# Mutating a nanobody against a DUF309 domain-containing protein

The target is a DUF309 domain-containing protein from Planococcaceae.

Target sequence: MHPLQHPLFIQYIVNFNLEKDFFECHEVGEDYWKLVAPKDKMHPLTGWIQLAVGMYHWRRSNYPGALRSFIRAKVKLSEGGVWVEGFDHEKLIGILTYSIKAVTQRQPFVVQEVPVVSDELLKAVEMYCSDNPLPPQDPYFLMHKHRLRDRSAIISLREQKKRRNL

Starting nanobody, numbered sequentially along the chain: QVQLQESGGGLVEAGGSLRLSCLGSGLDNILFITGWFRQAPGKEREFVASILRFIGYTNYADSVKGRFTISRDNAKNTVYLQMSSLKPEDTAVYYCAGRRINGPRVWGQGTQVTVSS

Predicted complex (target, then binder):
């Protein structure tokens, strides 16, 4: 099975592109990294994790944290290969290049999607969604739910880090 | 860049049928999930039905199960909502909405459905 079709990475795509839940992207990305290459801090999966962490920090106006994460992600994802297969690699690096420039200039957060181009990845995302139904919700509720989850995720992340002495 | 256009709304007597269409247009117009919502005067917009692009899994609000059927023609980039056994309570503006895997959510302008007693 192609490594980016693993259920944990499919959850990463769902949370990044559909839910905009970058905290969950970090969680499932770390879980997958620990299965595949624990302690390999240069593994391309850590690049995917750092992309999500960068978006998380940027949305909260933590420009230095966002910048560090995006720079590290760009280094790890730039070589291409199997760990970016199924994505438009030029657009993926373009997102990182744009985001680095934007956070250096302290621009407001702009949400983006990782550029999926593989029908196999799209079908795997659909299978995940059919097994874990996420019914479409009213746009007003989705807007407020998204903002509420972002605030709650930041509070919970800080509390979890304090508890784990992170 | 992506636009959704609803059609097929109108006035119909209770017990009647209508078929709504949602035509997608625009560059990179690949809707991952397409759905219908409706909003009656003075009420919140509510979910009606949705369909996934590849595997065709459908989901329905309880209030329309058994009466409404959602379907998709991928070659025409069109999603349909077949409404049967219509009731005055189904009177609303019906909106088509889409989720894209590589882009923001999109909404149509809405089409009026009026069901008379």
């Amino acid at each position: 099975m192609h490594p980016l079709q693993h259920p944990l990475f499919i959850q990463y795509i769902v949370n990044f592109n559909l839910e905009k839940d970058f905290f969950e992207c970090h969680e499932v990305g770390e879980d997958y990294w620990k299965l595949v290459a624990p302690k390999d801090k240069m593994h391309p999966l850590t690049g995917w994790i750092q992309l999500a962490v960068g978006m998380y920090h940027w949305r909260r106006s933590n420009y230095p944290g966002a910048l560090r994460s995006f720079i590290r992600a760009k280094v790890k994802l730039s070589e291409g290969g199997v760990w970016v297969e199924g994505f438009d690699h030029e657009k993926l690096i373009g997102i990182l290049t744009y985001s680095i420039k934007a956070v250096t200039q302290r621009q407001p957060f702009v949400v983006q999607e990782v550029p999926v181009v593989s029908d196999e990845l799209l079908k795997a995302v659909e299978m995940y969604c059919s097994d874990n139904p996420l019914p479409p919700q009213d746009p007003y509720f989705l807007m407020h739910k998204h903002r509420l989850r972002d605030r709650s995720a930041i509070i919970s992340l800080r509390e979890q880090k304090k508890r784990r002495n992170l | 860049q992506v636009q959704l256009q609803e059609s097929g709304g109108g006035l119909v007597e209770a017990g009647g049928s209508l078929r709504l269409s949602c035509l997608g247009s625009g560059l990179d117009n690949i809707l991952f999930i397409t759905g219908w919502f409706r909003q009656a005067p003075g009420k919140e917009r509510e979910f009606v039905a949705s369909i996934l692009r590849f595997i065709g899994y459908t989901n329905y609000a309880d209030s329309v199960k058994g009466r409404f059927t959602i379907s998709r023609d991928n070659a025409k980039n069109t999603v349909y909502l077949q409404m049967s056994s219509l009731k005055p309570e189904d009177t609303a503006v019906y909106y088509c909405a889409g989720r894209r895997i590589n882009g923001p959510r999109v909404w149509g302008q809405g089409t009026q459905v009026t069901v008379s007693s």

All structures and changes in binding described here are computed predictions, not measurements.

## CDR2 and the helix around E126

The first mutant is N29R+L52F. In the starting binder, N29 in CDR1 has no stable contact with the target, and L52 in CDR2 rests against target E126. Predicted affinity improves after these mutations, and the mutant becomes the template, the best design so far, on which further mutations are made.

The binder settles differently, with F52 covering target E126, C129 and S130, I55 reaching target K123, and R29 grazing target L122. The ring plausibly covers more of the helix than leucine does, but the gain cannot be assigned to either mutation alone.

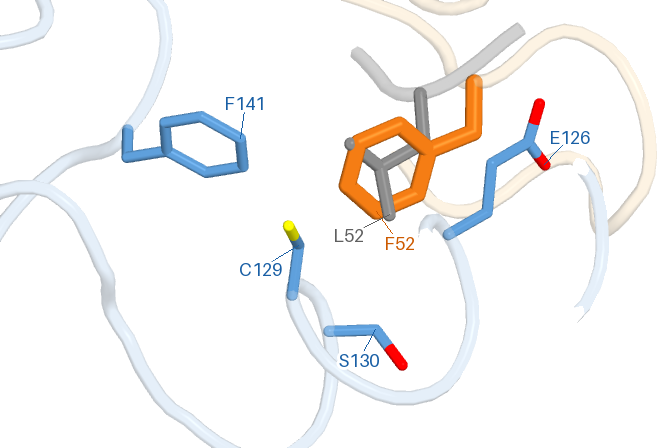
L52F beside target E126, C129, S130 and F141, with the old side chain in gray, the new one in orange and target residues in blue. Only one of the repeated predictions is pictured each time, with dashes for its possible hydrogen bonds; the text counts only contacts that most of the models share.

F52K+N102F replaces that ring and also CDR3 residue N102, which lies against target P115 and hydrogen-bonds to the backbone of V116. Following these mutations, the binder is predicted to bind far more weakly, and the template is kept. No reliable bound arrangement emerges. Trading a packing ring for a flexible, charged chain may be costly, though the phenylalanine at 102 could also be responsible.

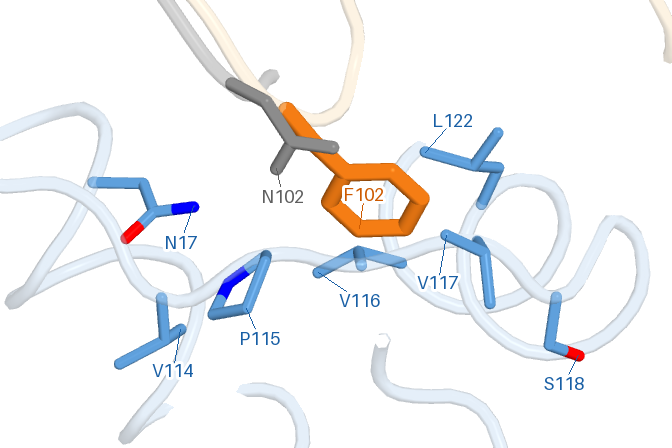
N102F, laid onto the template's pose, near target N17, P115 and V116.

F54R+Y57R exchanges two aromatic residues in CDR2. F54 lies across target D119, L122, K123 and E126, with a backbone hydrogen bond to E126, while Y57 leans on target S130. The pair greatly strengthens the predicted interaction and is carried into the template.

In a shifted pose, R54 forms salt bridges with target D119 and E126 while keeping the backbone bond and most of the packing. R57 hydrogen-bonds to target S130 and pairs with D131. Arginine probably suits this acidic helix because its long stem can pack while its tip supplies the complementary charge.

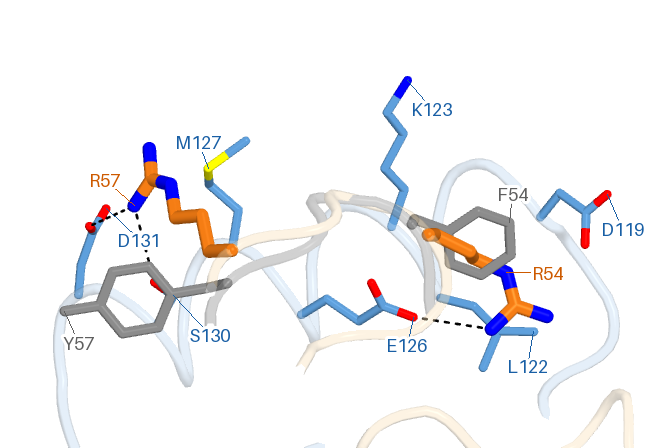
F54R+Y57R along target D119, L122, K123, E126, S130 and D131.

## CDR3 and neighbouring CDR2 positions

N102W changes a binder residue that now hydrogen-bonds to target N17 and the V116 backbone and touches P115. In this mutant, the predicted hold on the target is stronger, so W102 joins the template.

The tryptophan gives up the bond to N17 but keeps the one to V116, and it spreads over target K91 and the loop from E113 to V116. Binder I101 regains a contact with target V116, and the backbone of binder G103 bonds to target E113. Broader coverage of the loop is a likely contributor.

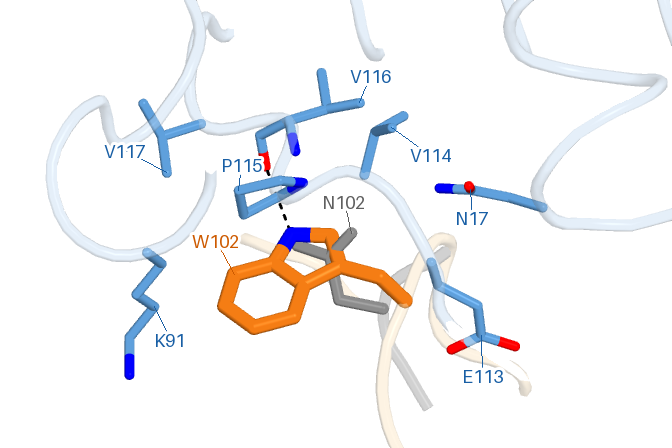
N102W beside target N17, K91 and the loop from E113 to V117.

In R53N+I101W, the CDR2 residue being replaced only brushes target E126. The CDR3 residue, I101, nestles among target I13, L18, V116 and L122, with its backbone bonded to N17. Predicted affinity after the double mutation is sharply reduced, and the template stands.

N53 remains peripheral. W101 touches target L18, L122 and V125 but loses I13, V116 and the N17 bond, and as the binder moves, W102 leaves target K91 and V114. Tryptophan may be too bulky for this hydrophobic site, although the loss of R53 may also matter.

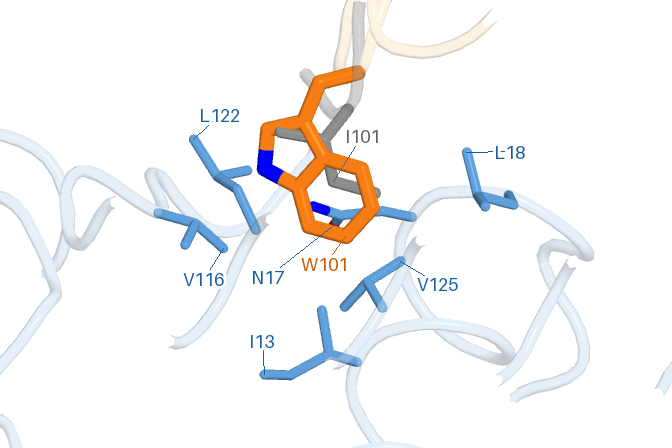
I101W among target I13, N17, L18, V116, L122 and V125.

R54H+R57S removes the arginines that pair with target D119, E126 and D131. Following this change, modelled binding is much weaker, and both arginines are retained. H54 still packs against the helix and hydrogen-bonds to target E126, and S57 bonds to target S130, but the salt bridges disappear and the pose changes. Neutral hydrogen bonds appear to be a poor substitute for charge pairing here.

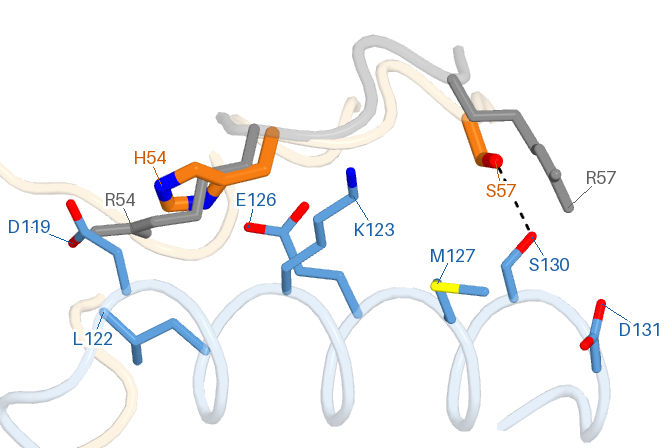
R54H+R57S facing target D119, E126, S130 and D131.

I101L swaps one isomer for another in the site formed by target I13, L18, V116 and L122. It leaves the predicted interaction essentially unchanged, and the template keeps isoleucine. Leucine preserves those contacts and the backbone bond to target N17, while adding packing against N17 and V125. The site seems to accept either aliphatic shape, and extra contacts need not bring a gain.

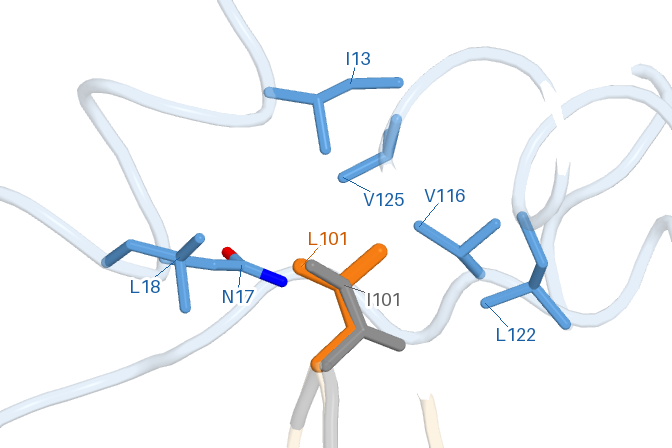
I101L surrounded by target I13, N17, L18, V116, L122 and V125.

R53W alters only the binder arginine that skims target E126. In this mutant, the computed hold on the target is weaker, so R53 stays. The tryptophan makes equally little contact, though the binder shifts, and the contacts do not explain the loss. Positive charge near the acidic helix may help even without a salt bridge.

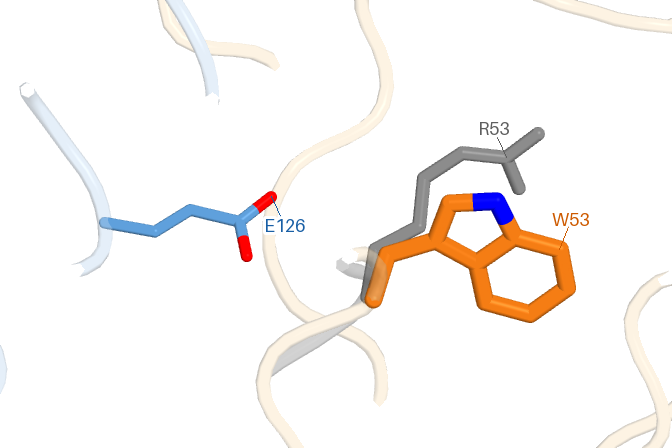
R53W near target E126.

I101F+W102S changes both the isoleucine in the hydrophobic site and the tryptophan lying over target K91 and E113 to V116. Predicted affinity is reduced, and neither mutation is adopted.

F101 keeps the contacts of isoleucine and extends to target V14 and V125. S102 hydrogen-bonds to target N17 and the V114 backbone but no longer packs on the loop. Either a ring at 101 or the lost coverage at 102 could be the cause, and this mutant cannot separate them.

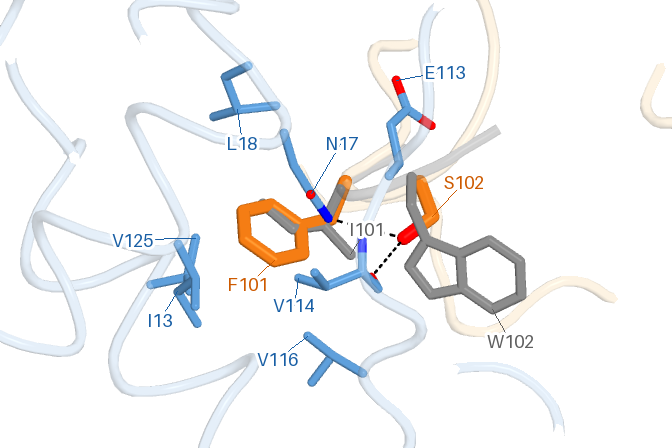
I101F+W102S near target I13, N17, L18, E113, V114, V116 and V125.

F52I+I101L combines the leucine substitution in the hydrophobic site with removal of the ring over target E126, C129 and S130. Following these mutations, the binder is expected to bind far more weakly, and the template is unchanged. The model cannot place it on the target with confidence. Because I101L alone is tolerated, F52I is the likely cause, perhaps because a short, branched side chain fits the helix surface poorly.

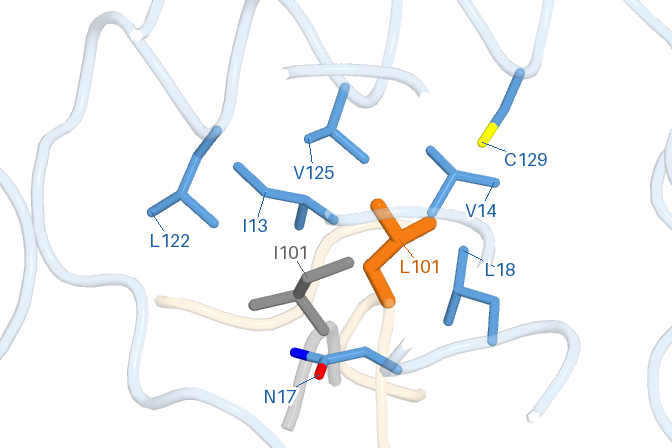
I101L, laid onto the template's pose, near target I13, N17, L18, L122 and V125.

## CDR1 and the adjoining loops

F32L+I55T affects two hydrophobic binder residues. F32 in CDR1 touches target L18 and E126, while I55 in CDR2 packs against target K123, E126 and M127 and bonds to E126 through its backbone. The pair severely weakens the predicted interaction and is discarded. No dependable complex is obtained. Both replacements offer less nonpolar surface, which may loosen packing around E126, but their separate effects are unknown.

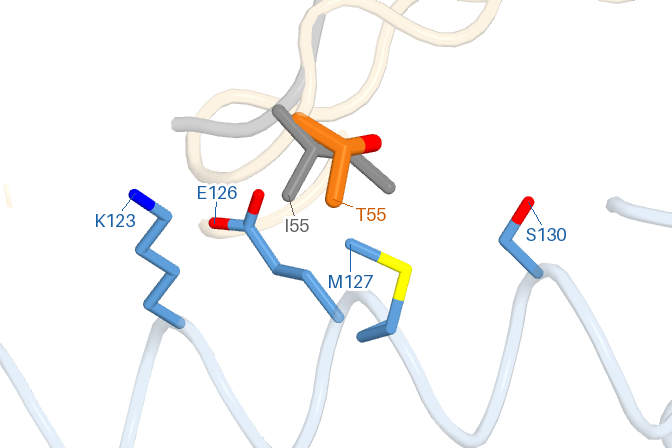
I55T, laid onto the template's pose, beside target K123, E126, M127 and S130.

T34L+G103A enlarges T34 in CDR1, which has no lasting target contact, and G103 in CDR3, whose backbone bonds to target E113. In this mutant, the predicted hold is far weaker, so the template remains as it is.

Neither new residue engages the target steadily. The binder moves, R54 loses its salt bridge to target D119, and I101 loses target N17 and V116. Alanine may restrict a backbone shape that glycine allows, or leucine may disturb the support beneath the loops.

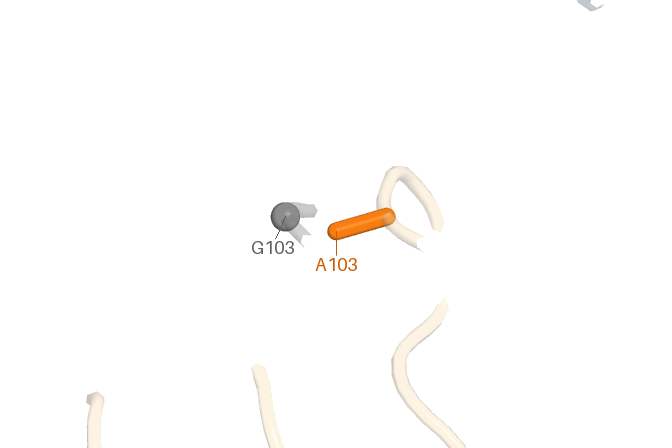
G103A, with the template laid onto the mutant's pose and no target residue close enough to draw.

F32N+F52W replaces the phenylalanine touching target L18 and E126 and the one covering target E126, C129 and S130. Predicted affinity falls steeply, and both phenylalanines are kept.

N32 hydrogen-bonds to target E126 but leaves L18, while W52 touches the same residues as F52. In the altered pose, binder I101 slides from target N17, V116 and L122 toward E126 and C129. Lost packing at 32 or added bulk at 52 could drive this displacement, which a new salt bridge from binder R100 to target E113 apparently fails to offset.

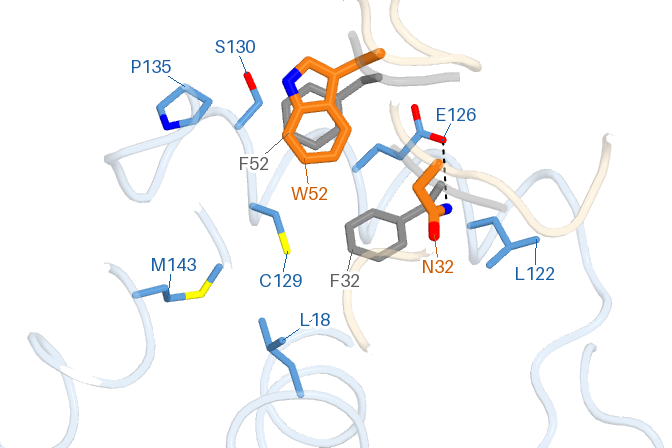
F32N+F52W near target L18, L122, E126, C129 and S130.

W102S, now on its own, removes the ring that covers target K91 and E113 to V116. Following this mutation, the binder is predicted to bind about as strongly as before, and the template retains W102.

S102 touches only target E113, but the binder repositions so that its I33, F37 and F47 meet target L166, possibly compensating. Tryptophan is therefore not essential, despite its earlier advantage over asparagine. The loss with I101F+W102S now points toward F101 or the combination.

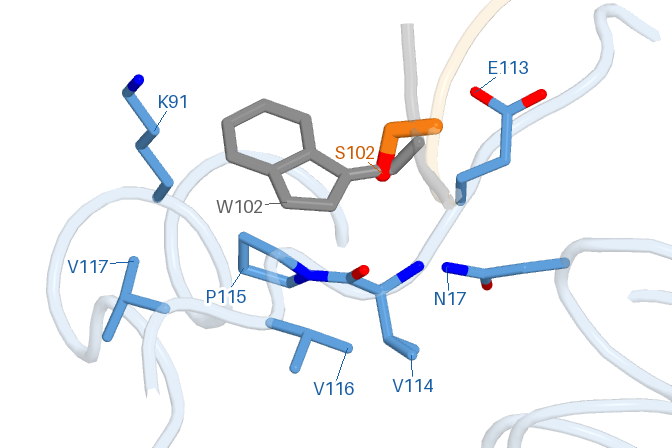
W102S beside target N17, K91 and the loop from E113 to V117.

R29I replaces the CDR1 arginine that makes only glancing contact with target L122. It greatly weakens the predicted interaction, and R29 is kept. No convincing bound structure is found, which so marginal a contact does not explain. Long-range attraction to the acidic surface or an effect on loop shape may be involved, and R29 may have contributed to the gain from N29R+L52F.

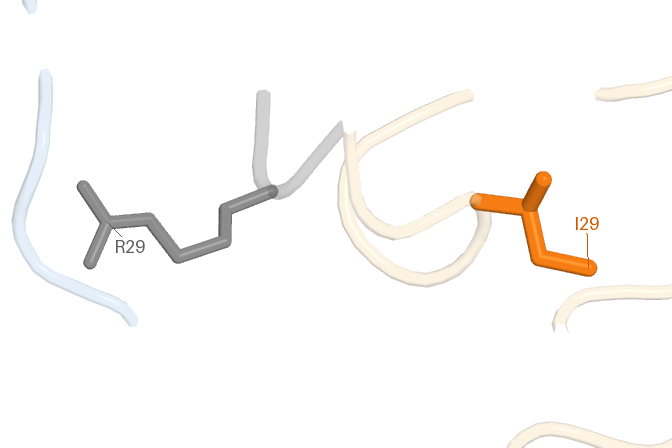
R29I, laid onto the template's pose, with no target residue close enough to draw.

## What the target wants from a binder

The best design carries N29R, L52F, F54R, Y57R and N102W. It has a confidently modelled interface and is predicted to bind far more strongly than the starting nanobody.

Final sequence: QVQLQESGGGLVEAGGSLRLSCLGSGLDRILFITGWFRQAPGKEREFVASIFRRIGRTNYADSVKGRFTISRDNAKNTVYLQMSSLKPEDTAVYYCAGRRIWGPRVWGQGTQVTVSS

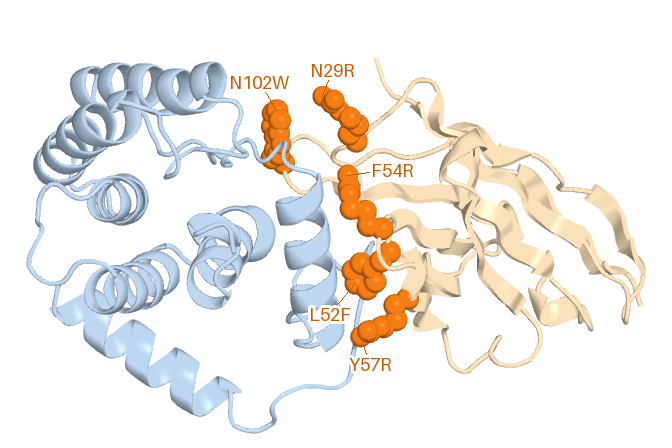
The final complex, with the target in pale blue, the binder in pale orange and side chains that differ from the start as orange spheres.

The predictions favor a binder that combines positive charge with close packing along the target helix from D119 to D131. Arginines at binder positions 54 and 57 pair with target D119, E126 and D131, while F32, F52 and I55 pack around target E126. Every mutant that replaces one of these packing residues in the template fares much worse, though always alongside a second mutation.

In CDR3, the predictions favor isoleucine or leucine at 101, facing target I13, L18, V116 and L122. Position 102 is more permissive, with tryptophan preferred to asparagine and serine about as good as tryptophan. Glycine is the safer choice at 103. Binder I33, F37, R99 and R105 also meet the target loop at D138, Y140 and F141, but no mutant probes them.

The predictions argue against aromatic rings at 101, removing the charges at 54 and 57 together, and enlarging 34 and 103 together. They also favor keeping R29 and R53, where hydrophobic replacements weaken computed binding even though these arginines scarcely contact the target.